Client: The target is an FkbM family methyltransferase from Streptomyces: MGATVPIAGGSMHFWCPPEWRGNAKMTYVWRDDYEVELAQLHRWVRPGDVVVDVGAHYGSYTLPLAQLVGAQGCVFAVEPAEHARAVLSRNIRMNHLRNVRLLPVAAGAESTRGNLHLHDDRSRASMQETWEQRTDVQQVEVVRLDDVVPSGHRISLIKMDIEGYEPQALRGATGILIRDRPIVIFELLSHHLGTAGSARAAWDLLVEHGYRMHRVTDEGALLPVESPEQRCGSSNNVVALHPDERHRIGTTAS

The starting design is a 63-residue minibinder: MKYSEKKLEKFYKYLKKDAKKDPLAKKAYDKLKKQDDGEEILTNAIFTSDTPEEFLNILINLN

The two are predicted to dock like this:
């Protein structure tokens, strides 16, 4: 009933459940071209790296990341929604991945319990209450990334797609941000850009930690941007890079 | 929701690869490649389908 498509240059397979929406639908249709950042991951992630996929959903980023970090690296996949984790688990097993650690929690500012509001299109779940029609609520554990991602290895990259909860997740990761200065990819939607909006709060927090913001053009170039409103292509993602870590993107500079 | 001609060509390449193993994908590819409004057809199929099978069937059942 569902469908399986190749991703990660054809080396991985992504199972799309039969009732597919959002990211699963787009991965089915567009494969590696779903988001321009997917095509750039190989420039930012190396074998042996440890990375975090916050809001992993069905594994559109988890699977390519797992391939890139290899057997000596690790992907921490953070996904609180039970239905999404079931599909993600299937994708992990189907690709015989042994380097993915699935965390059944939400990433937030403090350790607590909370309500996850599941959207009826199943492609979206949020720790924030929304005016959108909600059919289900799932109680979940909320944790700080600093407390659940081991400090034994440097965290090279954090991908976040958690529908406006990014500032809270980043507050719970300030230890990692200071210690490891990972590349941070997060979505910046225009309706979240108001003065007190969650996208601006995430942006400002990263700037406070010394990060410079970039966007990926439709051609794959990584261009600096100075404000959240600045665009350079169709992508809604921002790539935050700490200037002291620029050597990790290219060949080692002397 | 509109897709550039470049992105549409990437979709055609993926569908053509699927066609090697999947007769449904082959029918969809042969039909869609003959259309001069492929962007609109693809956009409609993405927007209105609820399953992968339904998506392909929309592409197959073109005029």

Where do they meet?

Consultant: Binder helix 1 lies against target V29, W30, R31 and D33. Helix 3 meets target K25, M26, V29 and W30, and helix 4 covers target A3, W20 and Y28. Every structure and binding verdict here is a computed prediction, not a measurement. Substitutions are in the binder, and each mutant is built on and compared with the best design so far, the incumbent.

Client: What do Y3G and P52A do together?

Consultant: They give a poorer predicted binder. Y3, in a loop, rests on target W30, whereas glycine makes no steady contact. In helix 4, A52 keeps proline's contacts with target W20 and Y28 but loses A3. Either loss could matter.

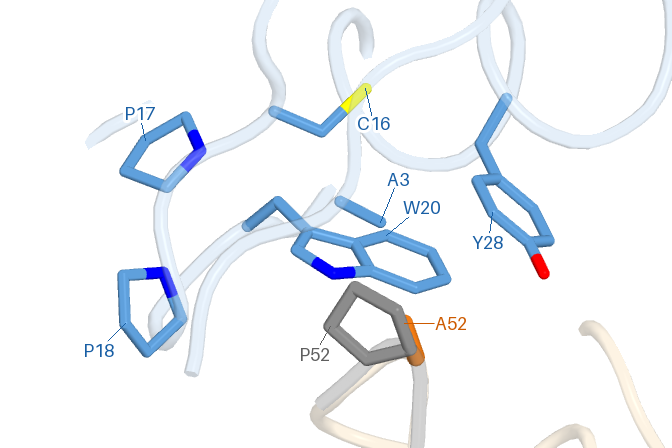
P52A near target A3, W20 and Y28, with the old side chain gray, the new one orange and target residues blue. These views use one predicted model apiece and draw its polar contacts as dashes; the discussion ignores those that don't recur across predictions.

Client: And Y14V with S49W?

Consultant: The pair is predicted to be strongly deleterious. Y14, in helix 1, lies against target W30 and R31 and hydrogen-bonds to D33, while loop residue S49 makes a backbone hydrogen bond to target K25. The mutant has no reliable placement. Valine's short reach or tryptophan's bulk could be responsible.

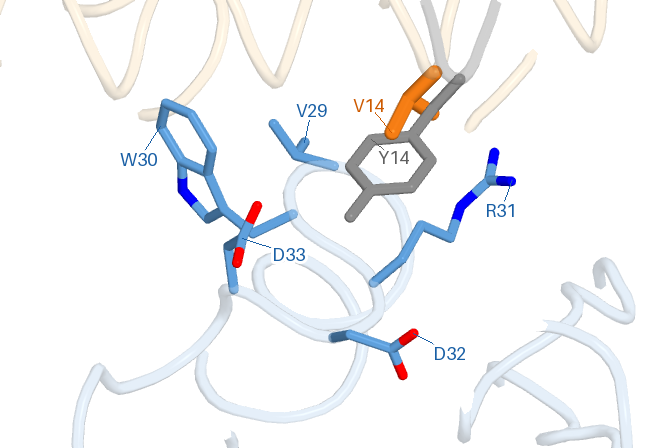
Y14V beside target W30, R31 and D33.

Client: What about E5R and I46A?

Consultant: That mutant is much less likely to bind, by the model, and its position is uncertain. E5, in helix 1, has no steady target contact. I46, in helix 3, presses against target K25, M26 and V29, making its truncation the likelier cause, though the pair cannot prove it.

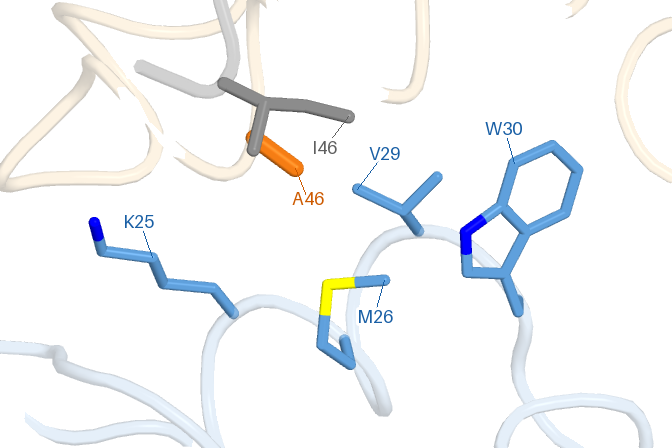
I46A with target K25, M26 and V29.

Client: How does D18L fare?

Consultant: It is predicted to be severely damaging. D18, in helix 1, forms a salt bridge with target R31. Leucine has no charge to offer the arginine, and no convincing arrangement of the complex emerges.

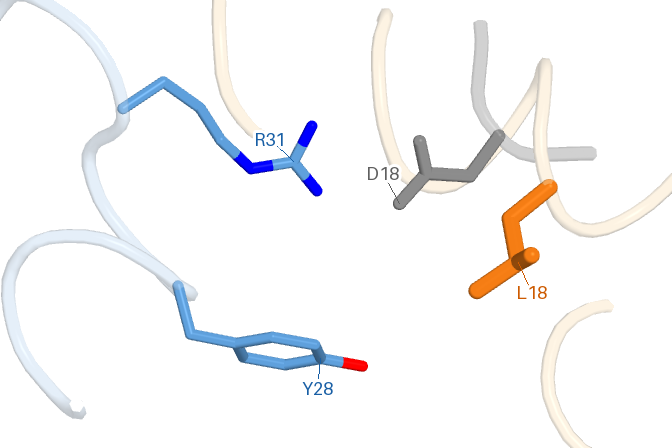
D18L near target Y28 and R31.

Client: What happens with Y3V and F11A?

Consultant: These are predicted to be beneficial, and both enter the incumbent. V3 still touches target W30. In helix 1, F11 contacts target V29 and W30, and alanine keeps only W30. Binder K7 gains a backbone hydrogen bond to W30 and contact with target Y34, while binder I46 loses M26 and F55 loses V29. Less bulk may let helix 1 settle differently around W30.

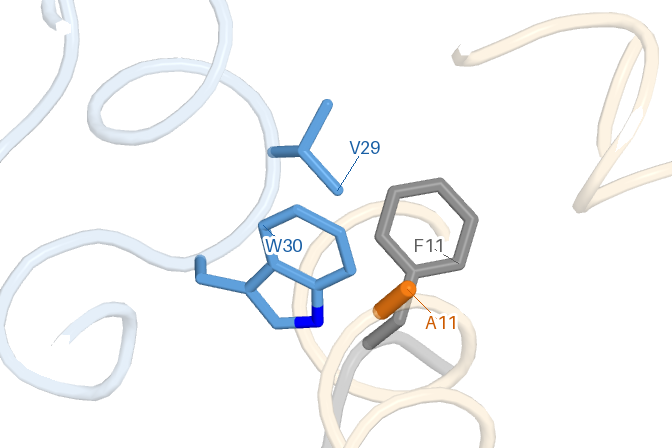
F11A beside target V29 and W30.

Client: And I46A by itself?

Consultant: It makes a far poorer predicted binder. The backbone hydrogen bond to target K25 survives, but alanine trades V29 and W30 for M26. Binder V3 also leaves W30, and K7 loses its hydrogen bonds to target W30 and Y34. New contacts, including binder E39 on W30, do not compensate. Isoleucine seems to brace the surrounding interface.

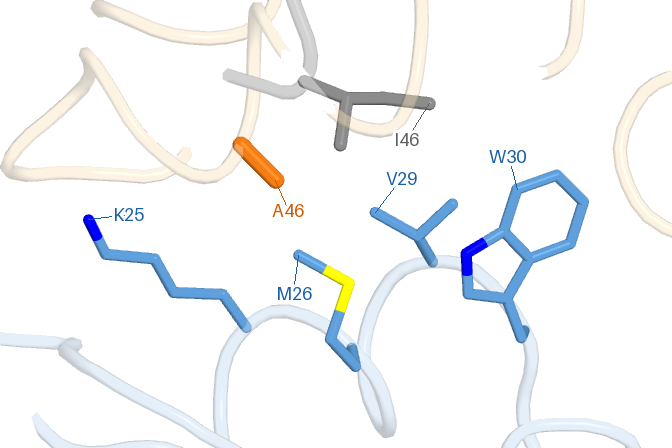
I46A among target K25, M26, V29 and W30.

Client: What of D18E plus L56I?

Consultant: The model makes binding much less likely and finds no dependable placement. L56, in helix 4, only grazes target Y28. Glutamate keeps D18's charge but is one carbon longer, which may disturb the pairing with target R31. The effect of L56I cannot be separated out.

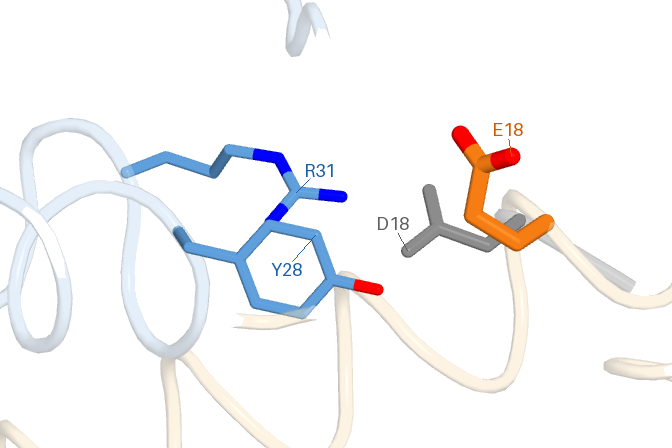
D18E, laid onto the earlier design's pose, near target Y28 and R31.

Client: Suppose V3Y restores the tyrosine?

Consultant: That is predicted to be advantageous, and it is carried forward. Both residues touch target W30, but an aromatic ring probably covers the tryptophan better. This incumbent differs from the start only by F11A, so that substitution earns credit on its own.

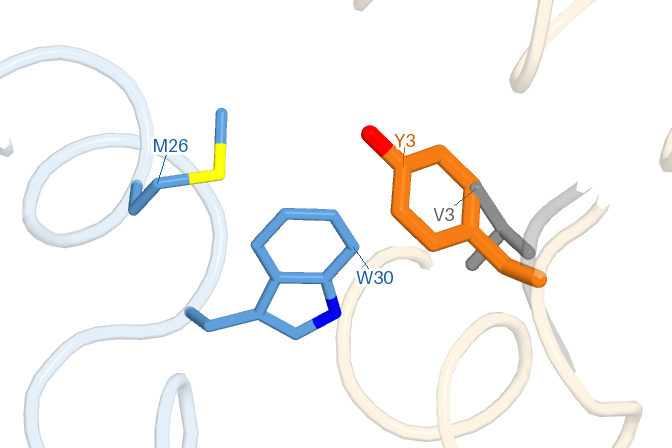
V3Y near target M26 and W30.

Client: How about I46A with P52N?

Consultant: The prediction is strongly deleterious. A46 loses target V29, W30 and the hydrogen bond to K25, touching M26 instead. Polar N52 keeps target W20 but gives up A3 and Y28. Binder Y3 leaves W30, and K7's hydrogen bonds to W30 and Y34 break again. Since I46A alone does similar predicted harm, asparagine's share is unclear.

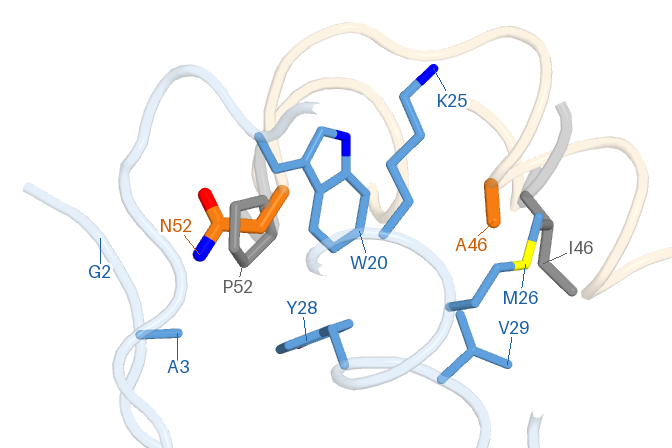
P52N and I46A with target A3, W20, K25, M26, Y28 and V29.

Client: And I46L with F55L?

Consultant: This is a poorer predicted binder. L46 preserves the hydrogen bond to target K25 and the contacts with V29 and W30. In helix 4, F55 touches target W20 and Y28, but leucine reaches only W20. Losing that aromatic contact is a plausible cause, although leucine's different branching at 46 could contribute.

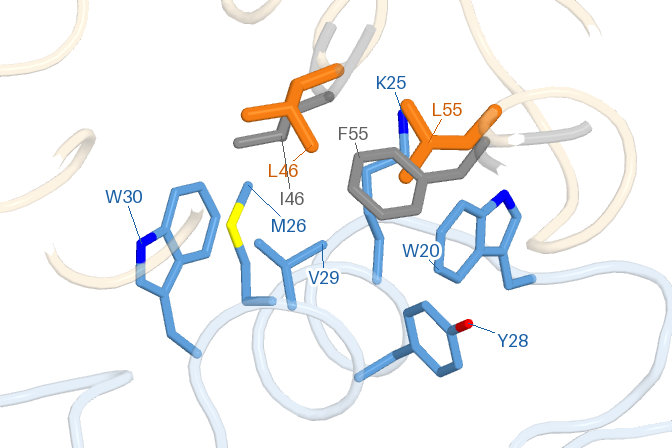
I46L and F55L with target W20, K25, Y28, V29 and W30.

Client: What does D18Q do?

Consultant: It is predicted to be highly damaging, leaving the binder's location in doubt. Glutamine can hydrogen-bond, but it is neutral and longer than aspartate. Polarity alone apparently cannot replace the salt bridge to target R31.

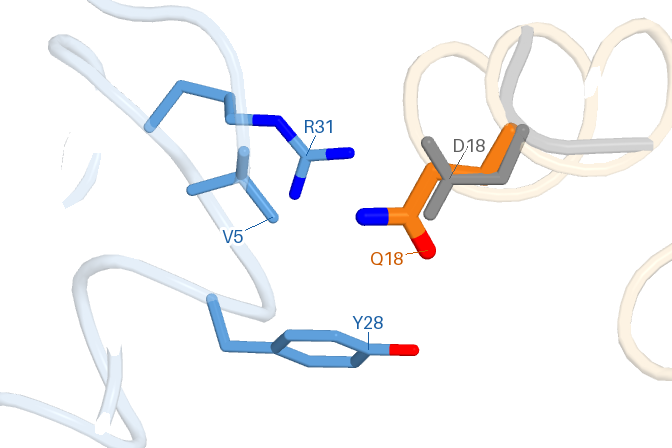
D18Q, laid onto the earlier design's pose, near target Y28 and R31.

Client: And P52I?

Consultant: A better predicted binder results, and it becomes the incumbent. Isoleucine retains target A3, W20 and Y28, adds G2, and forms a backbone-to-backbone hydrogen bond with target P18. Binder S49 also gains contact with W20. Unlike proline, isoleucine has a backbone NH to donate, but so do alanine and asparagine, so its larger nonpolar side chain probably matters too.

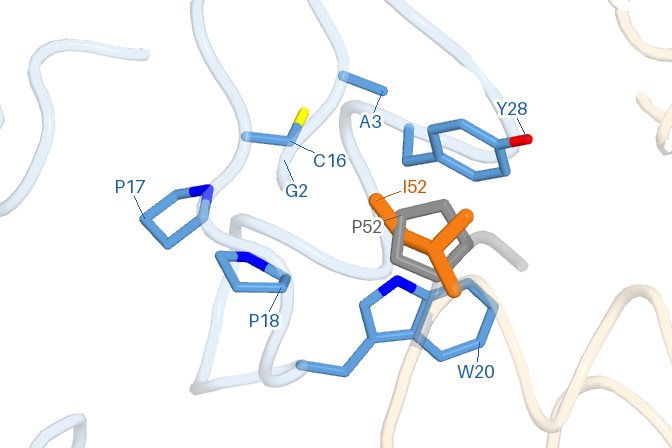
P52I among target G2, A3, P18, W20 and Y28.

Client: What about D18P?

Consultant: By the model, binding becomes far less likely. The salt bridge disappears, and proline only brushes target R31. Binder Y14 gains a backbone hydrogen bond to R31 and binder A19 touches target P6, without making up the loss. Proline may also distort helix 1.

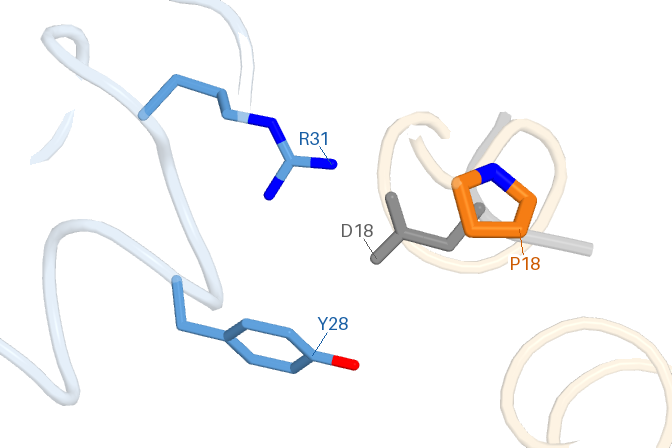
D18P beside target Y28 and R31.

Client: How do F47I and I60K fare?

Consultant: Together they are predicted to be beneficial, and both are kept. Position 47, in helix 3, skims target K25 before and after. Position 60, in helix 4, has no steady target contact either way. The contacts do not explain the gain, and neither substitution can be credited individually.

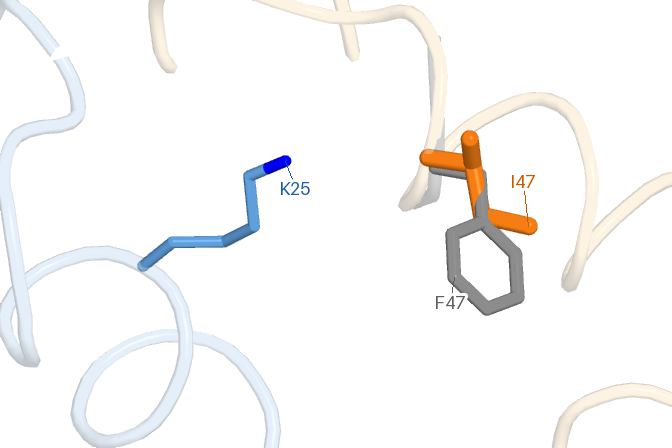
F47I near target K25.

Client: And I46F?

Consultant: It is predicted to be markedly deleterious. Phenylalanine keeps target K25, V29 and W30, along with the backbone hydrogen bond, and adds W20 and M26. Yet binder Y3 shifts from W30 to target S234, Y14 loses its packing against target D33, and S49 leaves W20, although F55 regains V29. The ring seems too bulky, gaining contacts at its neighbors' expense.

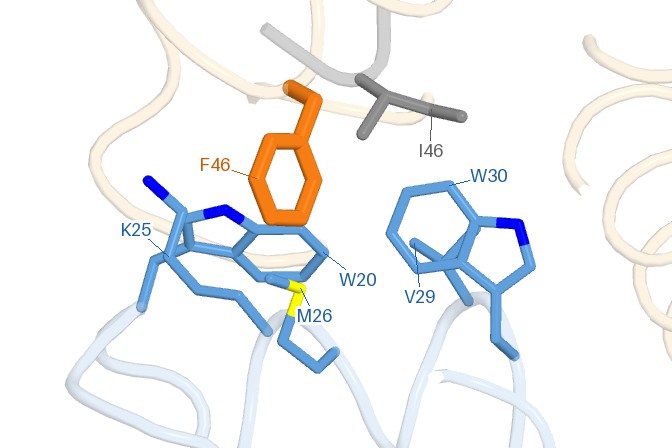
I46F among target W20, K25, M26, V29 and W30.

Client: Which design is best overall?

Consultant: The one carrying F11A, F47I, P52I and I60K. It is a far better predicted binder than the start, with a confidently modelled interface: MKYSEKKLEKAYKYLKKDAKKDPLAKKAYDKLKKQDDGEEILTNAIITSDTIEEFLNILKNLN

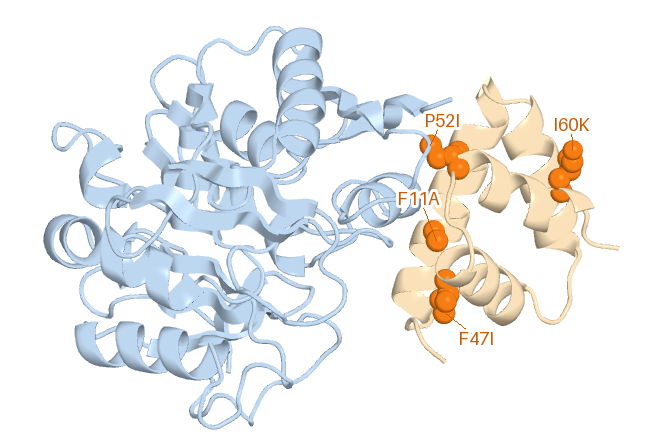
The final complex, with the target pale blue, the binder pale orange and side chains that differ from the start as orange spheres.

Client: So what does this target want from a binder?

Consultant: The predictions favor a close fit around target W30, with tyrosine at binder position 3, small alanine at 11 and a medium, branched isoleucine at 46, which also meets target K25 and V29. They favor aspartate at 18, opposite target R31. Against target W20 and Y28, they favor isoleucine at 52, with its backbone bonded to target P18, and probably aromatic F55.

Binder K7 hydrogen-bonds to target W30 and Y34, while K10 and Y14 engage target D33, though none of the three is tested alone.

The changes to avoid, by the model, are removing the charge at 18, shrinking 46 to alanine or enlarging it to phenylalanine, and restoring phenylalanine at 11. Even glutamate at 18 is suspect, though it appears only alongside another substitution.